Scientist: The target is a bacterial TIR domain-containing protein, with this sequence: MANPEHLAILKQGVEAWNKWREENPDIEPDLINADIWGMKLCGINLHKANLWKAKLHRTDLTGADLSEANLEGANLFLAKLVSANLWGAVLWESNLSYARLSEAILSYATASLTVFGNVDLSTVKGLETISHSYPSTIGIDTLYRSKGNIPESFLRGCGVPDQMIEYARSLTATPIQYYSCFISYSHKDEELAQRIHNDLQASGVRCWFAPHDLKIGDKIRPVIDESIRVHDKLLLILSEHSVQSDWVEHEVEHALDRERIEKKNILFPVRLDESVIDNTAGWAGNVRRQRLIGDFSRWKDHDSYMRAFARLLRDLKAEK

The starting design is a 64-residue helical minibinder: MEIFKGFTGEEVEKYAGRDFLERMFGFEEAEKIAKTFDPKKQPKLYERIERRYRWYRKFLELEQ

Predicted complex (target, then binder):
């Protein structure tokens, strides 16, 4: 169990925590089994902290100092670790699946029985310096997402066989585009959503779709929200049925924040009518300024639909 | 034994356990530490070993 005093200070926020760390440099933070998932801990000083089996899933650790921390058994599923410093961290049995690791420093970390599922390792620093005792899980999804740009010594240390290492090397010369797309729409626009879903699937785009305004029991809503967060791209269908939704505003704001942090195109808006163009809300203005909105207003006309779809497909497949 | 040539005196009983070293440092680094560690010449590594040993002891305590 975490030290209750340390956990109480952490729950006061990053500023209070970092001040406490500065004032108490000899105290080793005890956050064993801490349940701090989903917290916003950007820039937090967790240097040398004991985070054994801590629940850190969905936690925002952007720019955090986790150097020399004990993260053994920690749950980092969907954690934001963009530019985080994990120098010398102990990652034995930690779960990094779906974590955002862009520009993270993993130099001299220990990785054994660590799960690297569905992560982009291509910009992670120091993978070649990681020490291993046992194999770790490297998903095929991680190889594609990283475009094979992973040091061979790291792959070998995780237990990847030579034939797969050779395959990963080939991806640097002939990359395969690997991403997933989620289609979010009002249930009243389902006919177009279904058509776009079918045509994207036929074109080889891995995509899923669900309405954002269907009221199905409380337990289903969290699953839908989590599914959106594991996808690389969000195709948002905008119409008079959707532009007034608080949920749409929330999705747009989150997607734009991800784009700023990850420097990738995530939000792909399309419209069925003029409602988003006429909308005076701040999020609609941000979308109009930052994105060309695909025009599907004439989608029932075959030629108009095919032209709009062809442009959408090109934009989804473009690298940023 | 030869595996623990880097540890001196009292440190062998405390820090030279292979399970401790492999868990906290990985196989390759654990082997290097066991063979070549000199606490007088590597004070920062010694501090890291001591800290991680405290983590390892607490891990054993909590796994009961």
């Amino acid at each position: 169990m975490a030290n209750p005093e340390h956990l109480a200070i952490l729950k006061q926020g990053v500023e209070a925590w970092n001040k406490w760390r500065e004032e108490n440099p000899d105290i080793e933070p005890d956050l064993i089994n801490a349940d701090i998932w989903g917290m916003k801990l950007c820039g937090i000083n967790l240097h040398k902290a004991n985070l054994w089996k801590a629940k850190l899933h969905r936690t925002d650790l952007t720019g955090a100092d986790l150097s020399e921390a004990n993260l053994e058994g920690a749950n980092l599923f969907l954690a934001k670790l963009v530019s985080a410093n994990l120098w010398g961290a102990v990652l034995w049995e930690s779960n990094l699946s779906y974590a955002r690791l862009s520009e993270a420093i993993l130099s001299y970390a220990t990785a054994s029985l660590t799960v690297f599922g569905n992560v982009d390792l291509s910009t992670v620093k120091g993978l070649e310096t990681i020490s291993h005792s046992y194999p770790s899980t490297i998903g095929i999804d991680t190889l594609y997402r990283s475009k094979g740009n992973i040091p061979e010594s790291f792959l070998r240390g995780c237990g990847v066989p030579d034939q797969m290492i050779e395959y990963a090397r080939s991806l640097t010369a002939t990359p395969i585009q690997y991403y997933s797309c989620f289609i979010s729409y009002s249930h009243k626009d389902e006919e177009l959503a279904q058509r776009i879903h079918n045509d994207l699937q036929a074109s080889g785009v891995r995509c899923w779709f669900a309405p954002h305004d269907l009221k199905i029991g409380d337990k289903i809503r969290p699953v839908i929200d989590e599914s959106i967060r594991v996808h690389d791209k969000l195709l948002l269908i905008l119409s008079e049925h959707s532009v007034q939704s608080d949920w749409v505003e929330h999705e747009v704001e989150h997607a734009l924040d991800r784009e700023r942090i990850e420097k990738k195109n995530i939000l792909f808006p399309v419209r069925l009518d003029e409602s988003v163009i006429d909308n005076t809300a701040g999020w609609a203005g941000n979308v109009r300024r930052q994105r060309l909105i695909g025009d599907f207003s004439r989608w029932k006309d075959h030629d108009s639909y095919m032209r709009a779809f062809a442009r959408l497909l090109r934009d989804l497949k473009a690298e940023k | 034994m030869e595996i623990f040539k880097g540890f001196t005196g009292e440190e062998v009983e405390k820090y030279a356990g292979r399970d401790f070293l492999e868990r906290m440092f990985g196989f390759e680094e654990a082997e290097k530490i066991a063979k070549t560690f000199d606490p007088k010449k590597q004070p920062k590594l010694y501090e890291r070993i001591e800290r991680r040993y405290r983590w390892y002891r607490k891990f054993l305590e909590l796994e009961q």

Where does it sit?

Colleague: On a patch of target loops carrying acidic E28, D30, E68 and E72, basic K48, nonpolar I32, W52, V90 and W92, and the stretch around S133. The binder meets them with helix 4 and the junction of helices 2 and 3. Every structure and outcome here is computed, with designs judged at their modelled interface, and nothing is measured.

Scientist: The starting design is our reference. In the binder, R23 forms a salt bridge with target E72 and rests on W92, while F25's backbone hydrogen-bonds to S131. How would R23Y/F25R change predicted engagement?

Colleague: It weakens sharply, and no reliable pose emerges. Tyrosine cannot supply the charge that pairs with E72, but either swap could be responsible.

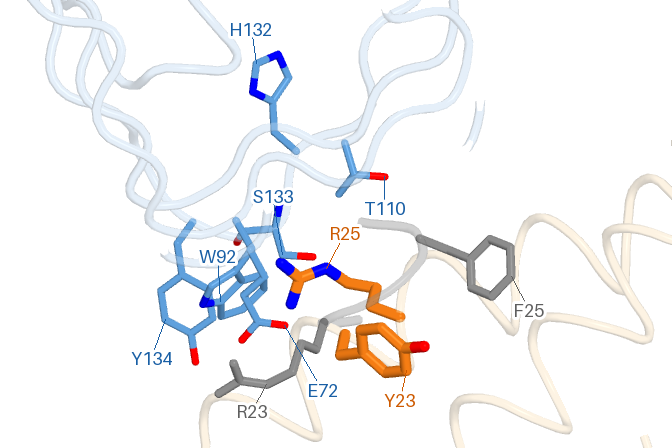
R23Y/F25R overlaid on the reference pose, with old side chains gray, new ones orange and target residues, including E72, W92 and S133, blue. The close-ups each come from a single predicted structure, whose polar contacts are dashed; the text goes by what most predictions agree on, which may be fewer bonds.

Scientist: Binder R48, on helix 4, pairs with target E68. Is predicted binding lost with R48H?

Colleague: Yes, it declines steeply, leaving the binder's placement uncertain. Histidine is shorter and mostly neutral, so it probably cannot sustain that salt bridge.

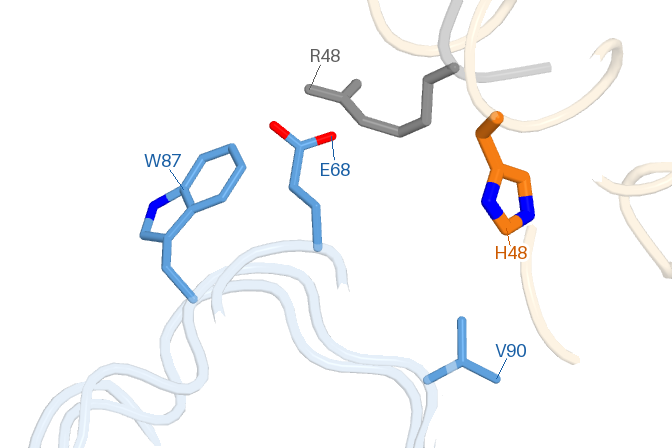
R48H overlaid on the reference pose, near target E68, W87 and V90.

Scientist: Binder R54 pairs with target E28, as R23 does with E72. True or false: R23Y/R54H makes a weaker predicted binder.

Colleague: True, far weaker, with no convincing complex. This candidate removes positive charge opposite both glutamates, though their shares of the loss can't be separated.

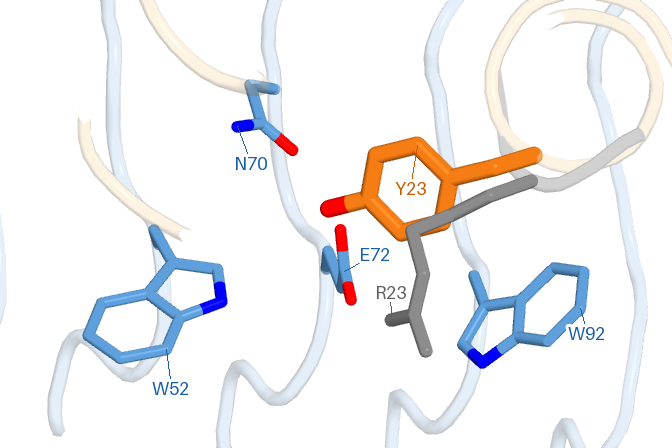
R23Y overlaid on the reference pose, near target W52, E72 and W92.

Scientist: Binder W55 lies against target N50, A69 and N70, and F25 has its backbone bond to S131. If F25Y/W55L were the only difference from the reference, would predicted binding remain the same?

Colleague: No, it would fall a long way, with no dependable pose. Leucine may cover too little of the surface beneath the broad indole ring, but F25Y could also contribute.

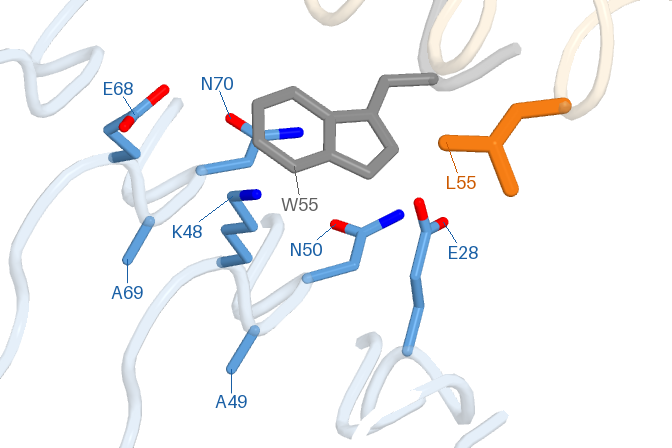
W55L overlaid on the reference pose, near target N50, A69 and N70.

Scientist: How would F25L alone, at that S131 contact, change predicted engagement?

Colleague: It weakens greatly, and the binder finds no clear placement. The contacts don't explain this, since leucine offers the same backbone. Perhaps the ring helps shape the end of helix 2.

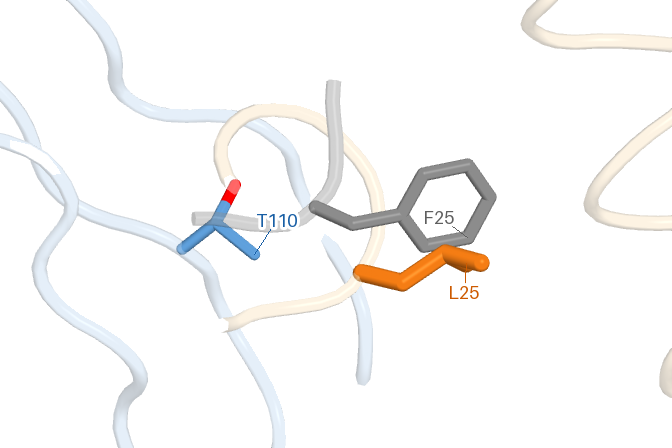
F25L beside target T110.

Scientist: Next door, binder M24 only grazes target E72, V90 and T110. Is predicted binding lost with M24F?

Colleague: No, it's gained. F24 settles against V90, and the rigid ring probably covers that nonpolar side chain better than flexible methionine does. This candidate becomes the reference.

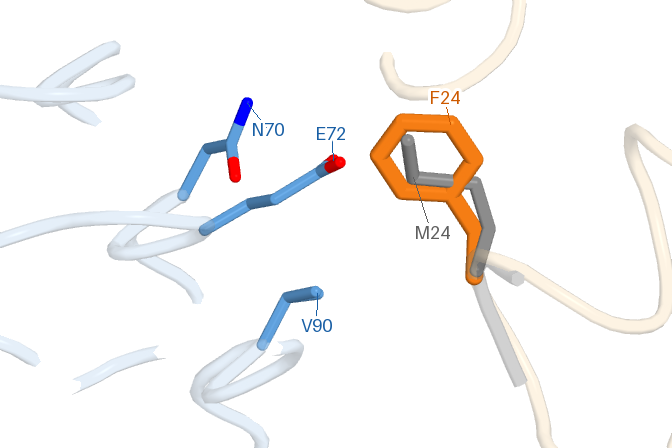
M24F beside target N70, E72 and V90.

Scientist: Binder F27, on helix 3, bonds backbone to backbone with target H132 and rests on S133 and Y134, while R23 holds E72 and W92. True or false: R23M/F27G makes a weaker predicted binder.

Colleague: True, much weaker, without a trustworthy pose. Methionine lacks the charge, while glycine removes the ring and may loosen the backbone. Either could be costly.

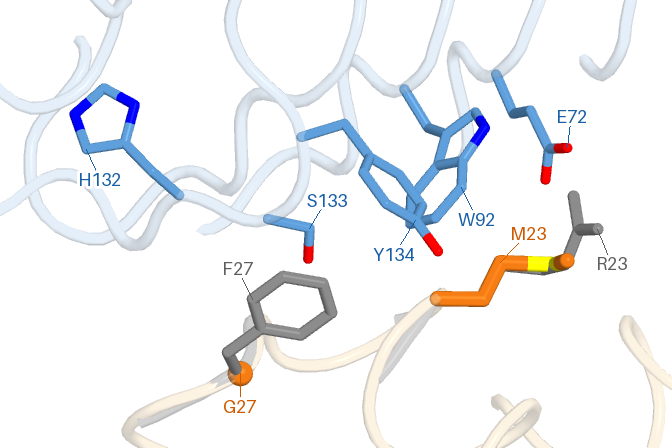
R23M/F27G overlaid on the reference pose, near target E72, W92, H132, S133 and Y134.

Scientist: Binder F24 now rests on target V90. If F24L were the only difference, would predicted binding remain the same?

Colleague: No, it would drop heavily, and the pose becomes uncertain. Methionine supports a pose and phenylalanine improves the design, so being nonpolar seems insufficient. Leucine may have too little reach, or branch awkwardly.

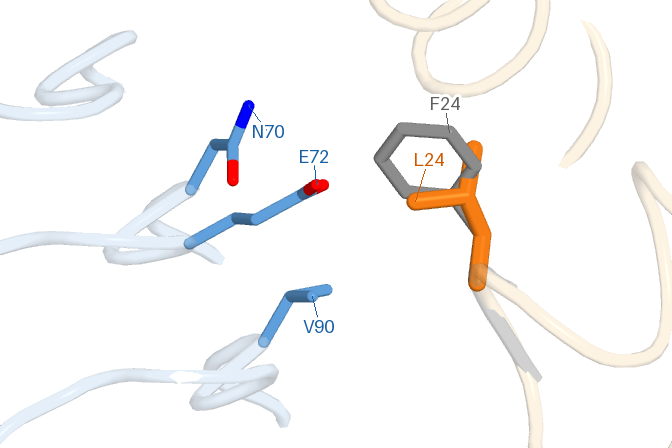
F24L beside target N70, E72 and V90.

Scientist: Binder E47, on helix 4, forms a salt bridge with target K48. How would E47P change predicted engagement?

Colleague: It weakens severely, with no settled complex. Proline removes the charge and the backbone NH, so it may both break the bridge and distort the helix.

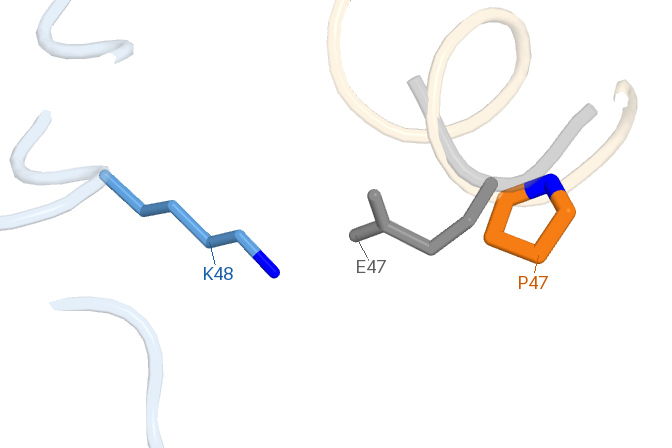
E47P beside target K48.

Scientist: In this reference, binder F25 just brushes target T110 and S131, and R52 hydrogen-bonds to the backbone of G88. Is predicted binding lost with F25Y/R52V?

Colleague: Yes, it declines sharply, and no credible pose remains. Valine's side chain cannot donate that bond and suits helices poorly, but F25Y is again mixed in.

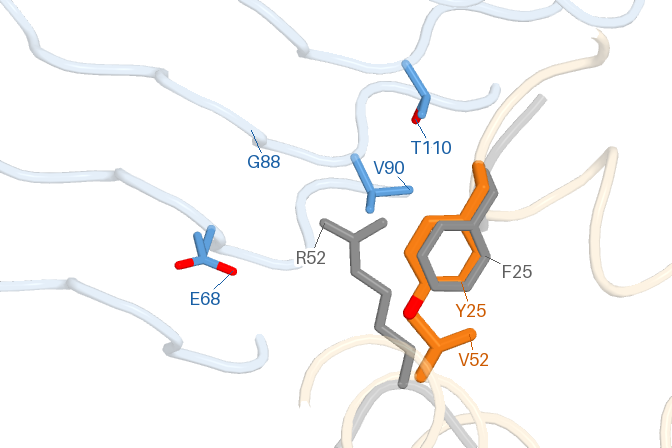
F25Y/R52V overlaid on the reference pose, near target E68, G88, V90 and T110.

Scientist: Binder R23 still contacts target E72 and W92. True or false: R23Y by itself makes a weaker predicted binder.

Colleague: True, far weaker, with the placement unresolved. An aromatic ring apparently cannot replace a side chain that both pairs with E72 and lies on W92. This swap might account for both earlier losses that include it, so those say little about F25R or R54H.

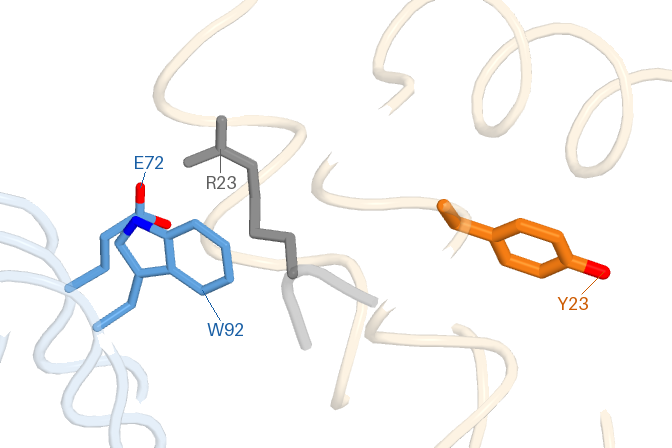
R23Y overlaid on the reference pose, near target E72 and W92.

Scientist: Binder F27 meets target H132, S133 and Y134, and R52 reaches G88. If F27H/R52L were the only difference, would predicted binding remain the same?

Colleague: No, it would decrease greatly, with no reliable arrangement. Histidine is a smaller, more polar ring, and leucine cannot make arginine's hydrogen bond. Neither swap is isolated.

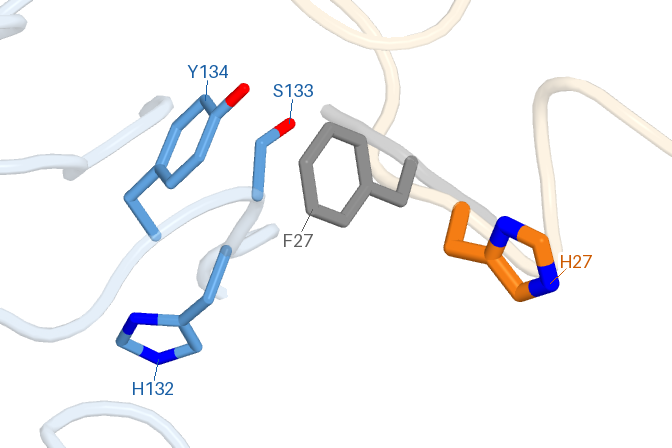
F27H beside target H132, S133 and Y134.

Scientist: Binder E11, on helix 1, has no lasting target contact, and F59, on helix 4, leans on target W52. How would E11Q/F59M change predicted engagement?

Colleague: It strengthens. Q11 still has no steady partner, and M59 keeps the W52 contact. Elsewhere, binder F27 regains a backbone bond to S133 present in the starting design, W55 meets target K48, and E63 meets W52. Methionine may let the helix settle more closely, or shedding a negative charge may suit this acidic site. Neither swap can take sole credit, and both enter the reference.

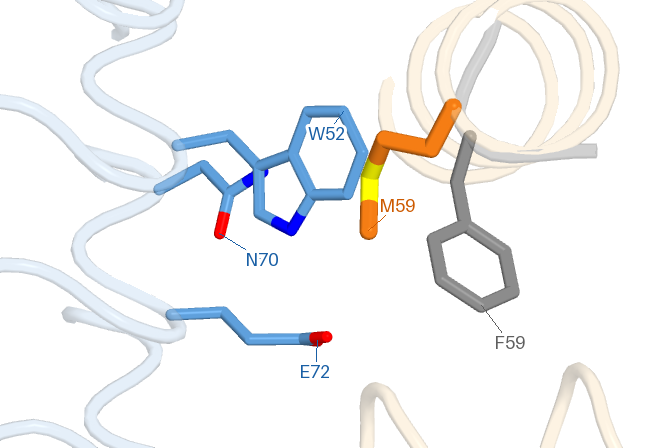
F59M beside target W52, N70 and E72.

Scientist: Binder R23 lies against target E72 and W92, bridging to the glutamate, and R54 pairs with E28. Is predicted binding lost with R23Q/R54Q?

Colleague: Yes, it falls steeply, and the pose is no longer dependable. Glutamine can hydrogen-bond but has no charge, which suggests polarity alone is insufficient at one or both positions.

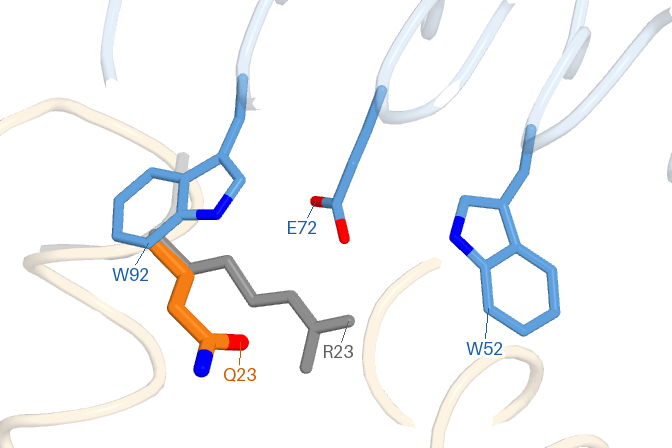
R23Q overlaid on the reference pose, near target W52, E72 and W92.

Scientist: Binder G6 sits in a loop, with no steady target contact. True or false: G6K makes a weaker predicted binder.

Colleague: False, it becomes a stronger one, and the new reference. K6 has no steady partner either, so contacts don't explain the gain. A stiffer loop or a more positive overall charge might.

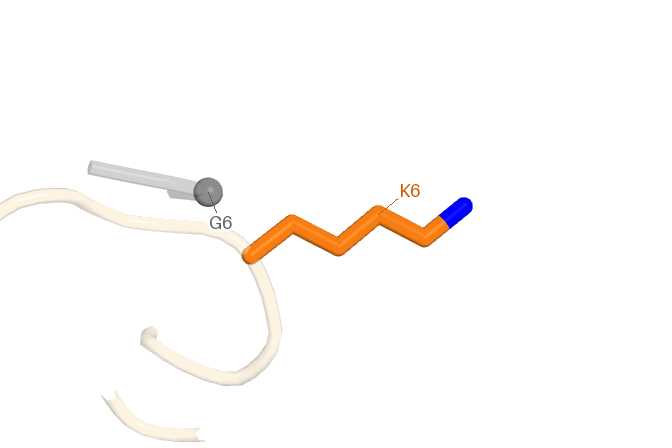
G6K with the previous binder overlaid on the new pose, and no target residue close enough to draw.

Scientist: Binder E22, on helix 2, and F27 both bond to target S133 through their backbones. F27 also bonds to H132 and rests on S133 and Y134. If E22I/F27H were the only difference, would predicted binding remain the same?

Colleague: No, it would decrease, though the binder keeps a pose. Both S133 bonds survive and I22 adds contact with W92, but H27 loses the H132 bond and the packing. Those losses probably outweigh the gain, though E22I may carry its own cost.

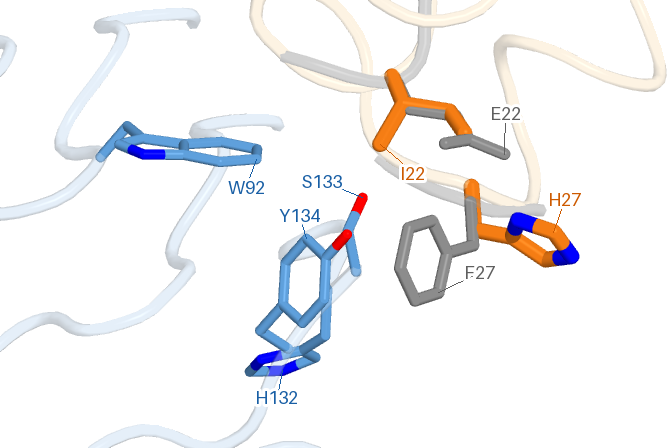
E22I/F27H beside target W92, H132, S133 and Y134.

Scientist: Binder R23 retains its salt bridge to target E72 and its contact with W92. How would R23E change predicted engagement?

Colleague: It weakens drastically, with no convincing pose. Glutamate would face another acid, probably turning attraction into repulsion. Every replacement tried here removes the positive charge, and every such candidate fares much worse.

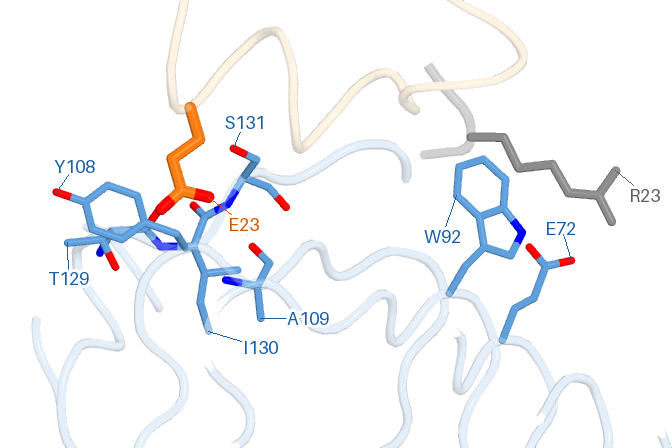
R23E overlaid on the reference pose, near target E72, W92 and S131.

Scientist: Which design comes out best overall?

Colleague: The one carrying G6K/E11Q/M24F/F59M. Its modelled interface is confident, and it is predicted to bind far better than the starting design: MEIFKKFTGEQVEKYAGRDFLERFFGFEEAEKIAKTFDPKKQPKLYERIERRYRWYRKMLELEQ

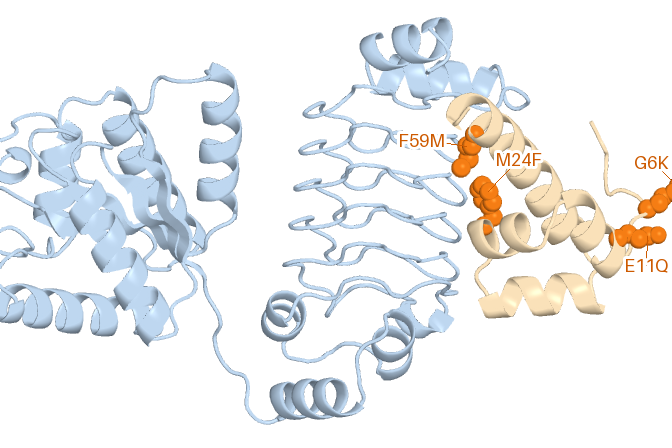
The final complex, with the target pale blue, the binder pale orange and side chains that differ from the start as orange spheres.

Scientist: So what does this target want from a binder?

Colleague: The predictions favor long, positive side chains facing its acidic loops. Single swaps support binder R23 against target E72 and W92, and R48 against E68. Binder R51 also pairs with E68, R54 with E28 and K58 with D30, while R52 bonds to G88, though none of these is tested alone. Binder E47 supplies the opposite charge for target K48.

They also favor well-fitted nonpolar contacts: binder F24 on target V90, F27 on S133 and Y134, W55 over N50, A69 and N70, and M59 and L62 on W52. Only the preference at 24 is isolated. Backbone bonds from binder 22 and 27 hold the H132 and S133 stretch, and F25 is worth keeping despite its slight contact. Away from the interface, lysine is favored over glycine at 6.

They disfavor neutral or acidic residues at 23, histidine at 48, leucine at 24 or 25, and proline at 47. With less certainty, they also argue against shrinking the rings at 27 and 55 or replacing the arginines at 52 and 54.